An arginine, the first of an adjacent pair on a helix, stands out at this site on a LytTR family DNA-binding domain-containing protein from Paeniclostridium sordellii. The site joins that basic helical surface to hydrophobic side chains on nearby strands. The binder is a nanobody of 122 residues, numbered sequentially rather than by an antibody scheme. All structures and outcomes here are computed predictions, untested by experiment.

Target sequence: MRKVKDKKTKYILGKKDKKIYILDINEVYIFYSENQKVFVETNECKYEVEERLYEIEENLKSTSFVRVSKFAVVNMKKVRNIDMHFNGNLTMNLINNKKENISRRYISKIKDYLNNGGF

Starting nanobody: QVQLQESGGGLVQAGGSLRLSCAVSGSGFDPLLLDWYRQAPGKQRELVASLIALIIPIYADSVKGRFTITRDNAKNTVYLQMNSLKPEDTAVYYCHAFVSDLSDPDNLYDYWGQGTQVTVSS

Co-folded model of the target and the binder:
């Protein structure tokens, strides 16, 4: 993510099984924090990344990636739909069937994404 | 301060239609959700429709295809068009706004209207 930013394609570095993988950001579904580590998921694979979620959010500013909770940055192009629960809680359903809760505190970030044309 | 005023409720026969309006007034806020809830006697209040980020309309399964939420930005008004009404739609309908304070966006508030009665006779 850091030095691979360019005008057309961005890449990130993921770690899995002591190997470094160069991941195409367009293949990424979600970044999330778990047990003080940050992970990235592509279709069926999970990798550890060195960046913190706030750094990922900043580096991917003006892209399809949106911070949706304290624990997650989601690729909006990988969202199938949003479920509404009786109590007003919202869940994003990703194309790979992963579910991610939307924290009300972060709805402003979704609004900003949609107002800017949905990069 | 935000104020919400519902209107358009009433008595209607099953199969009929009603359009609810919610006038949103006040300054110094940025709306994030504009919603309709309803509460029937003896039941918990339930979310009926929401405009997430003022753009994405989402509906409860029980009203999909029958109800439509819309917004008129110029009038600062949210509507709920209710078609093919059923007796089970009888409830008090509440407008709800979830907003951030423009002067301090980390401050988040919920505002509720007084409610408007919708009664659907069989």
């Amino acid at each position: 993510m850091r030095k691979v930013k360019d005008k057309k394609t961005k890449y990130i570095l993921g770690k899995k099984d002591k190997k470094i993988y160069i991941l195409d950001i367009n293949e990424v579904y979600i970044f999330y924090s778990e047990n003080q580590k940050v992970f990235v998921e592509t279709n069926e694979c999970k990798y550890e990344v060195e960046e913190r979620l706030y750094e990922i959010e900043e580096n991917l500013k003006s892209t399809s990636f949106v911070r949706v909770s304290k624990f997650a940055v989601v690729n909006m192009k990988k969202v199938r739909n949003i479920d509404m629960h009786f109590n007003g809680n919202l869940t994003m359903n990703l194309i790979n069937n992963k579910k991610e809760n939307i924290s009300r505190r972060y709805i402003s970030k979704i609004k900003d994404y949609l107002n800017n044309g949905g990069f | 301060q935000v104020q919400l005023q519902e209107s358009g409720g009433g008595l209607v026969q099953a199969g009929g239609s009603l359009r609810l309006s919610c006038a949103v007034s006040g300054s110094g806020f940025d709306p994030l959700l504009l919603d309709w809830y309803r509460q029937a006697p003896g039941k918990q209040r339930e979310l009926v429709a929401s405009l997430i980020a003022l753009i994405i309309p989402i509906y409860a399964d029980s009203v999909k295809g029958r109800f439509t939420i819309t917004r008129d930005n110029a009038k600062n008004t949210v509507y709920l068009q209710m078609n093919s009404l059923k007796p089970e739609d009888t409830a008090v309908y509440y407008c709800h706004a979830f907003v951030s304070d423009l002067s301090d966006p980390d401050n988040l508030y919920d505002y509720w209207g007084q409610g408007t009665q919708v009664t659907v006779s069989s």

At the start, the binder's CDR1 meets target I107, S108 and K111, its CDR2 meets target M84, L90, K111 and L114, and its CDR3 meets target R104 and R105. Every swap is in the binder, and each step is compared with the parent sequence, the top-ranked design up to that point.

## Step 1: two CDR3 positions

With L108V+D110E, predicted affinity decreases sharply. In the parent sequence, L108 rests against target R105 and D110 forms a salt bridge with target R104, but the variant has no reliable modelled placement. Valine shortens one side chain and glutamate lengthens the other, so keeping the charge is not enough here, though either swap could be responsible.

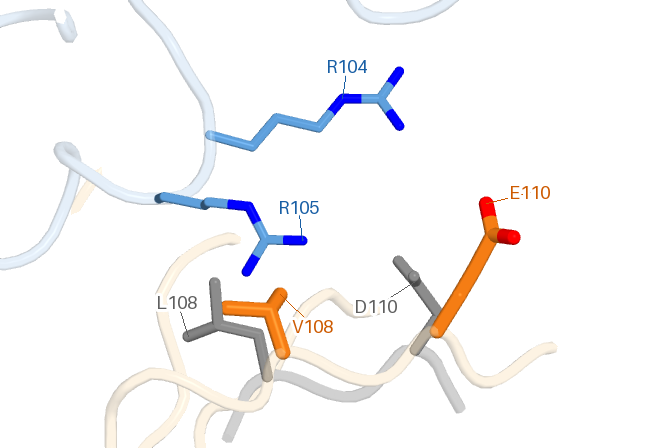
L108V+D110E beside target R104 and R105, with old side chains gray, new ones orange and target residues blue. These views use one predicted model apiece and draw its polar contacts as dashes; the text follows the consensus of the predictions, so the two can differ.

## Step 2: the CDR3 phenylalanine

F98I ranks far worse. The ring of F98 lies against target R104, and with isoleucine the binder cannot be placed with confidence. A flat aromatic face suits an arginine side chain, which suggests that hydrophobicity alone is insufficient at this position.

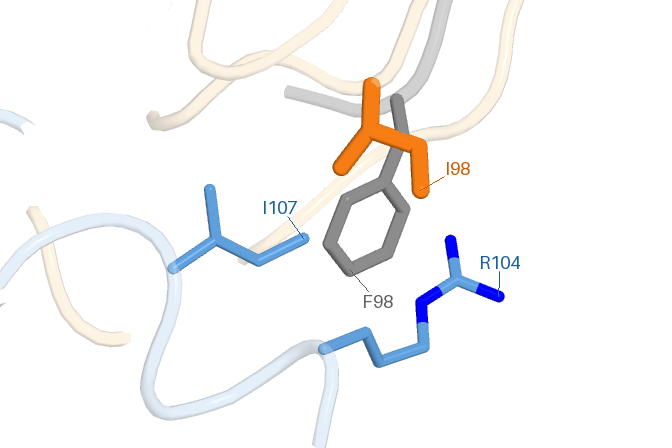
F98I with target R104 and I107.

## Step 3: an aspartate in CDR3

D106I is expected to hurt. D106 only grazes target R105, and isoleucine makes no lasting contact. So small a contact explains little, but the aspartate may offer longer-range attraction to the basic helix or help shape the loop.

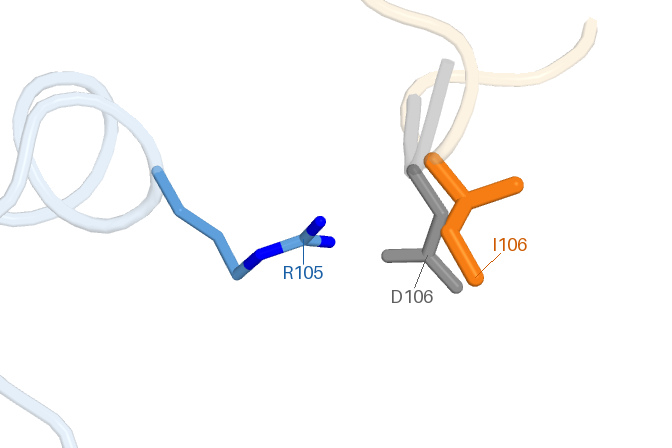
D106I near target R105.

## Step 4: CDR2 and CDR3

I58L+L108Y ranks better and becomes the parent sequence. In CDR2, L58 keeps the contact with target M84 and also reaches I82. In CDR3, Y108 still leans on target R105 and adds a hydrogen bond to its backbone, presumably through the hydroxyl. Elsewhere, binder L33 now meets target R104, and binder I52 meets target I107. Both swaps add plausible interactions, so neither can take sole credit.

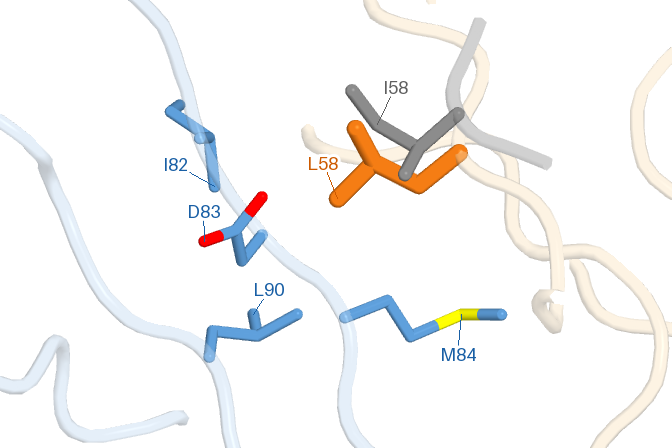
I58L among target I82, D83, M84 and L90.

## Step 5: CDR1 and CDR3

Predicted affinity decreases with L33V+Y108F. L33 in CDR1 spans target R104 and I107, whereas the shorter valine reaches only I107. F108 stays against target R105 but, lacking a hydroxyl, loses the backbone hydrogen bond. Either loss could account for the decline.

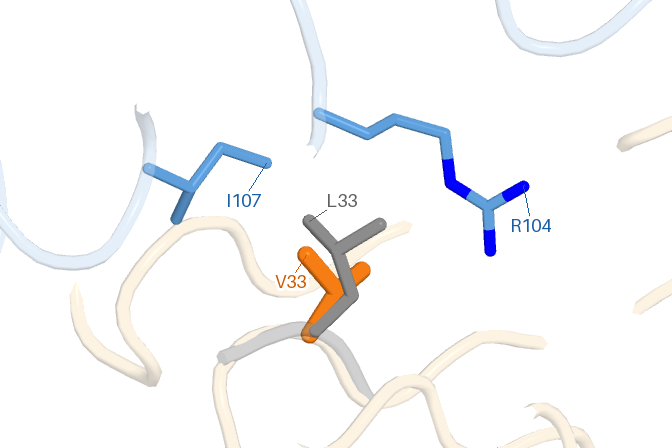
L33V with target R104 and I107.

## Step 6: two aspartates

D30Q+D106W is expected to hurt greatly. In the parent sequence, D30 in CDR1 forms a salt bridge with target K111 and D106 brushes target R105; the variant yields no dependable pose. Removing two negative charges opposite a basic surface is a plausible cause, as is the bulk of tryptophan.

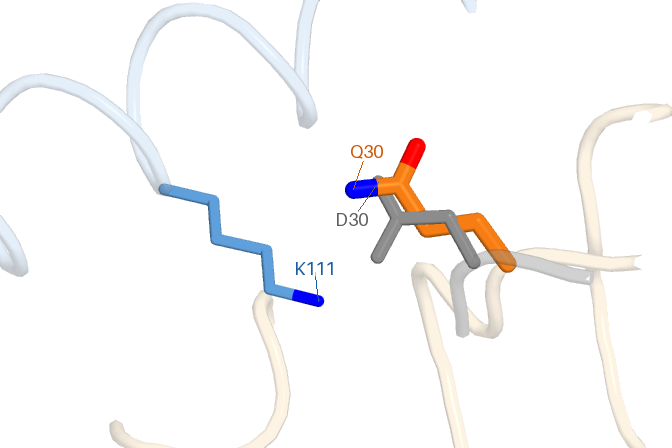
D30Q near target K111.

## Step 7: CDR1 and CDR2

Predicted affinity increases with D35Q+L54V, and both swaps pass into the parent sequence. Position 35 has no persistent target contact as either aspartate or glutamine. At position 54, leucine lies against target K111 while valine hardly reaches it. The contacts do not explain the gain, which might arise within the nanobody itself.

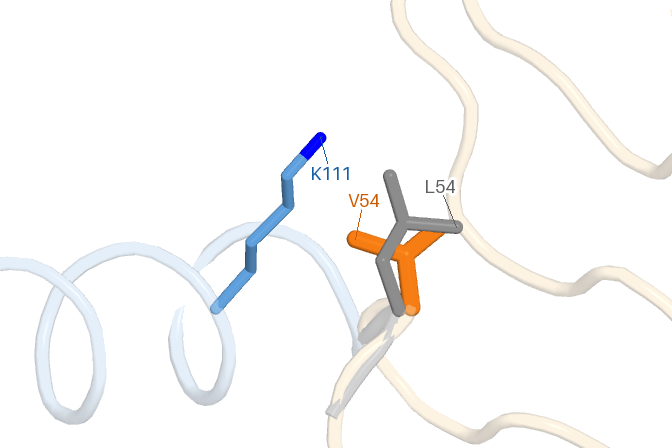
L54V beside target K111.

## Step 8: positions 30 and 108

D30N+Y108F ranks worse. Asparagine can still hydrogen-bond to target K111, but it has no charge to sustain the salt bridge made by D30. F108 again touches target R105 without bonding to its backbone. Both swaps preserve approximate shape while giving up a polar interaction, and their shares cannot be separated.

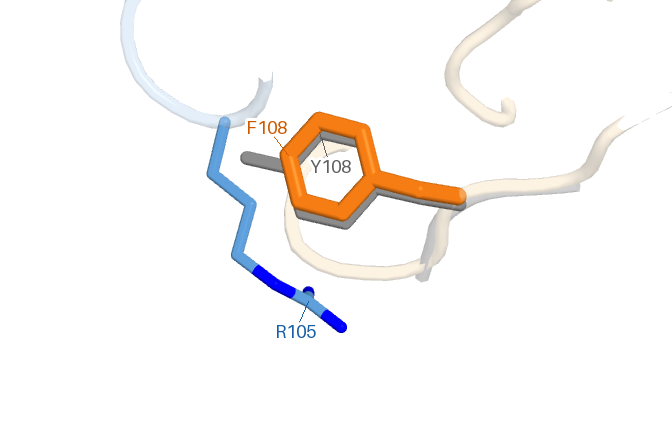
Y108F beside target R105.

## Step 9: an isoleucine in CDR2

I52L is expected to help and is carried forward. I52 contacts target L90 and I107, and leucine keeps both while adding I82. Moving the branch point one carbon outward appears to fit this hydrophobic patch between strand and helix better, with no added bulk.

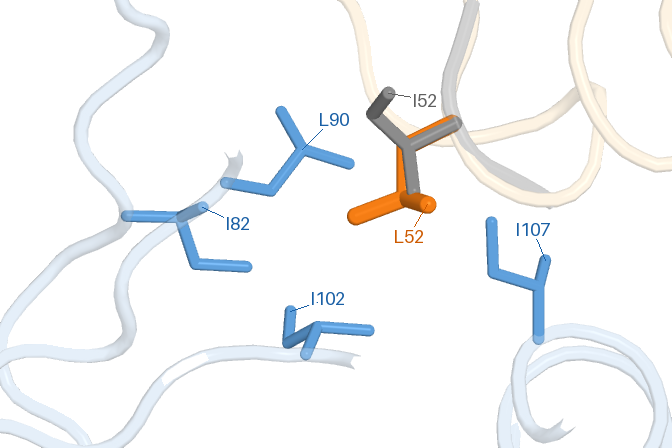
I52L among target I82, L90, I102 and I107.

## Step 10: positions 52 and 108

Predicted affinity decreases steeply for L52Y+Y108E. Y52 keeps target L90 and I107 and reaches I102 and I110, but gives up I82. Despite its complementary charge, E108 scarcely meets target R105, and the tyrosine's hydrogen bond is gone. The variant also loses a backbone-to-backbone hydrogen bond that the parent sequence makes between framework L47 and target F86. New neighbours at position 52 do not make up for the combined changes.

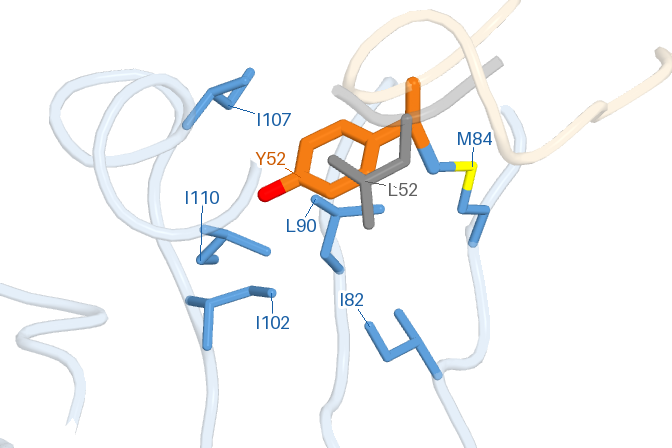
L52Y among target I82, M84, L90, I102, I107 and I110.

## Step 11: CDR2 and the start of CDR3

The pair A53D+H96W ranks far worse. A53 normally sits against target K111 and H96 lies just within reach of target R104, but the variant's position is too uncertain to assign contacts. Aspartate might seem a natural partner for lysine, yet a charge could be hard to accommodate where alanine fits. Tryptophan could equally crowd the base of CDR3.

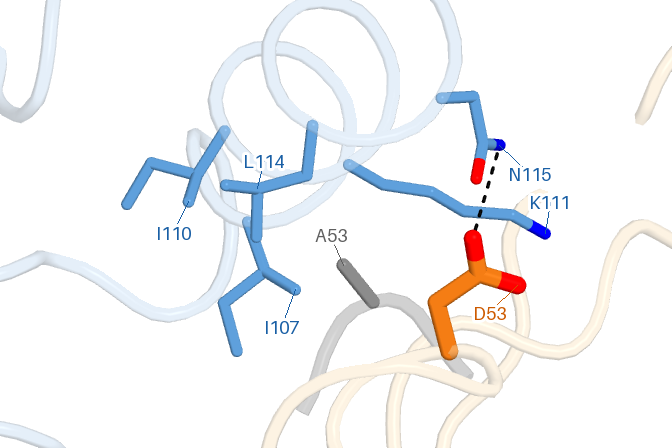
A53D with target I107, I110, K111, L114 and N115.

## Step 12: the CDR3 tyrosine

Y108I is expected to hurt. Isoleucine keeps the side-chain contact with target R105 but loses the backbone hydrogen bond. Binder L33 and D110 also lose their contact and salt bridge, respectively, with target R104, although L33 gains target L90 and V54 gains target K111. This single swap shows that tyrosine is preferred to isoleucine here, perhaps because it also steadies the neighbouring interactions.

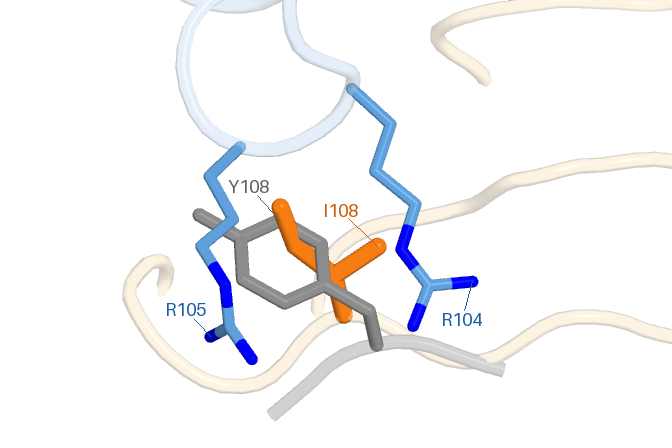
Y108I beside target R104 and R105.

## Step 13: positions 32 and 110

For L32H+D110W, predicted affinity decreases greatly. In CDR1, H32 meets the same target residues as leucine, I107 and S108. W110 lies against target R104 but cannot replace the charge pairing of D110. Binder V54 gains contact with target K111, while the bond from binder L47 to target F86 disappears. The missing salt bridge is a likely contributor, although the more polar histidine may also matter.

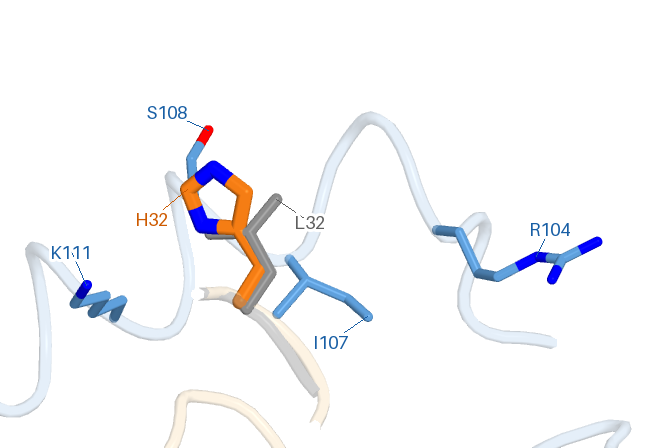
L32H with target R104, I107, S108 and K111.

## Step 14: a serine in CDR2

S50I leaves predicted affinity about unchanged, and the parent sequence keeps serine. Isoleucine turns a marginal contact with target M84 into a full one. However, binder L33 loses target R104 and binder L47 loses its hydrogen bond to target F86, so the local gain may be offset elsewhere.

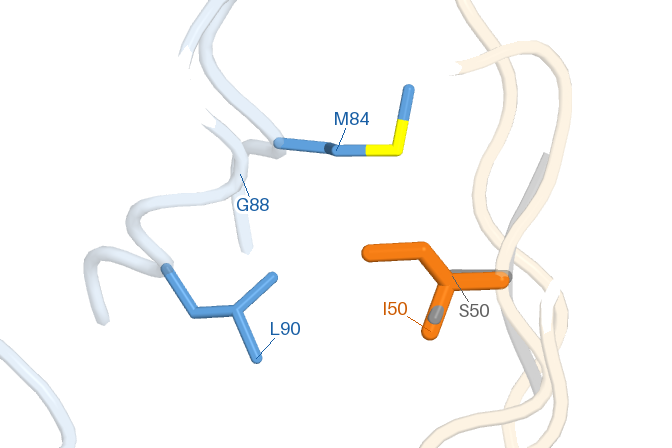
S50I with target M84, G88 and L90.

## Step 15: positions 56 and 108

I56D+Y108F ranks far worse. I56 in CDR2 rests on target L114, whereas aspartate leaves it and only skims M84. F108 once more lacks the hydrogen bond to target R105. The whole pose shifts: binder S50 and V54 pick up target M84 and L114, respectively, but binder R71 comes near the like charge of target K111. Binder L33 loses target R104, and binder L47 loses both target M84 and its bond to F86. The drop exceeds those in steps 5 and 8, which share Y108F, suggesting that a charge suits this hydrophobic contact poorly.

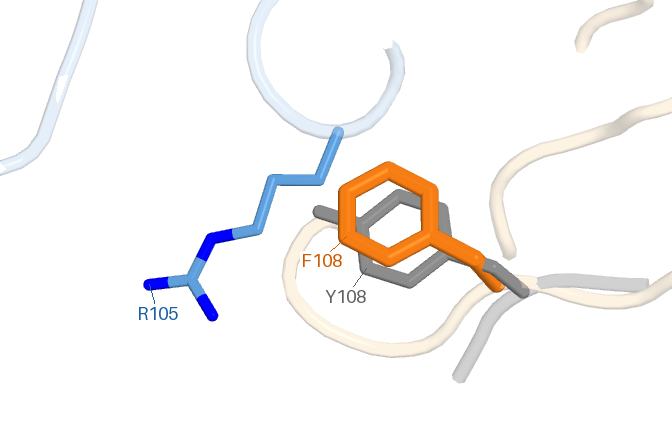
Y108F with target R105.

## Step 16: two CDR2 leucines

L52Y+L58N is expected to hurt substantially. Y52 contacts target M84, L90 and I107, and the polar N58 retains only M84, so neither reaches target I82 as both leucines do. The contact of binder L33 with target R104 and the bond from binder L47 to target F86 also go. Both variants carrying Y52 lose that bond, hinting that the ring alters how the binder sits, though it is never tested alone.

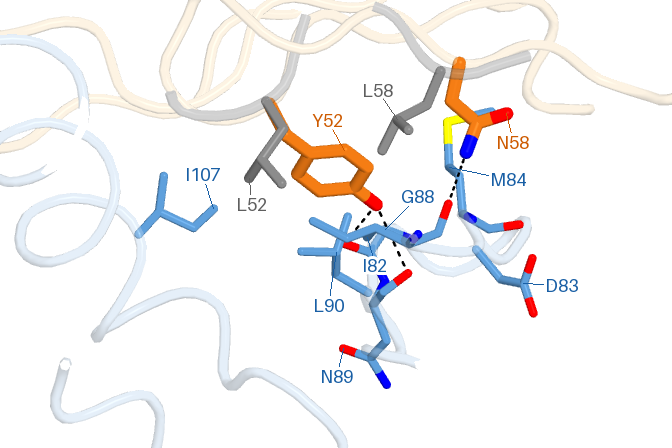
L52Y+L58N among target I82, D83, M84, G88, N89, L90 and I107.

## Step 17: two CDR1 positions

P31Y+L33V brings a large decrease in predicted affinity. In the parent sequence, the backbone of P31 hydrogen-bonds to target K111 and L33 spans target R104 and I107; the variant cannot be positioned reliably. L33V accompanies a smaller decline in step 5, so losing proline's rigidity or adding tyrosine's bulk may further disturb the loop.

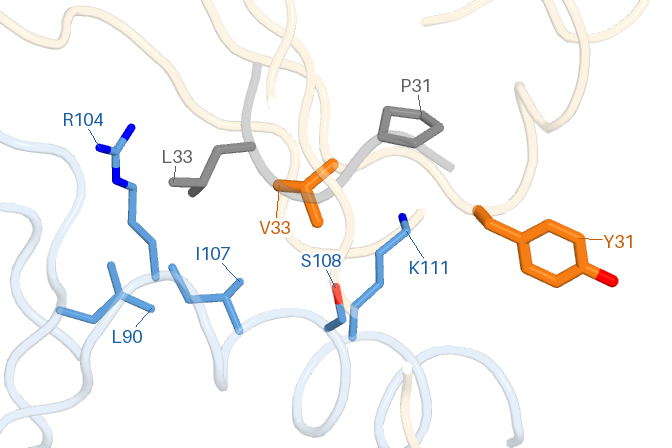
P31Y+L33V with target L90, R104, I107, S108 and K111.

## The resulting design

The best design overall comes from step 9 and carries D35Q+I52L+L54V+I58L+L108Y. It ranks far better than the starting nanobody, and its interface is predicted with confidence.

Final nanobody: QVQLQESGGGLVQAGGSLRLSCAVSGSGFDPLLLQWYRQAPGKQRELVASLLAVIIPLYADSVKGRFTITRDNAKNTVYLQMNSLKPEDTAVYYCHAFVSDLSDPDNYYDYWGQGTQVTVSS

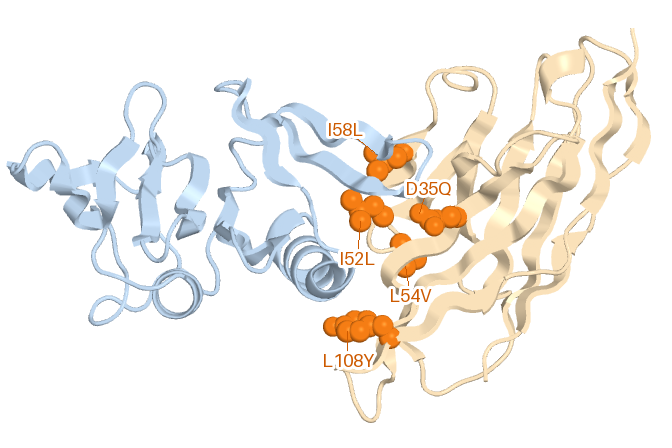
The whole final complex, with the target pale blue, the binder pale orange and side chains that differ from the start as orange spheres.

Along the target's basic helix, the predictions favor aspartates at binder positions 30 and 110, paired with target K111 and R104, and another at 106 near target R105. They also favor an aromatic ring at 98 against R104 and a tyrosine at 108 that bonds to the backbone of R105. In CDR1, the preferred design keeps P31 bonded to target K111, with L32 and L33 covering target I107.

On the hydrophobic side, the predictions favor leucines at binder positions 52 and 58, which together cover target I82, M84, L90 and I107. Binder A53 stays small beside target K111, I55 and I56 cover target L114, and framework L47 bonds to the backbone of target F86. Q35 and V54 are favored as a pair, for reasons the contacts leave open.

The swaps to avoid are those that remove the acidic partners, replace the rings at 98 or 108, or bring charged, polar or bulky groups into the CDR2 hydrophobic contacts. The evidence is firmest for binder positions 52, 98, 106 and 108, each of which is changed alone, while most other preferences are inferred from paired swaps or contacts.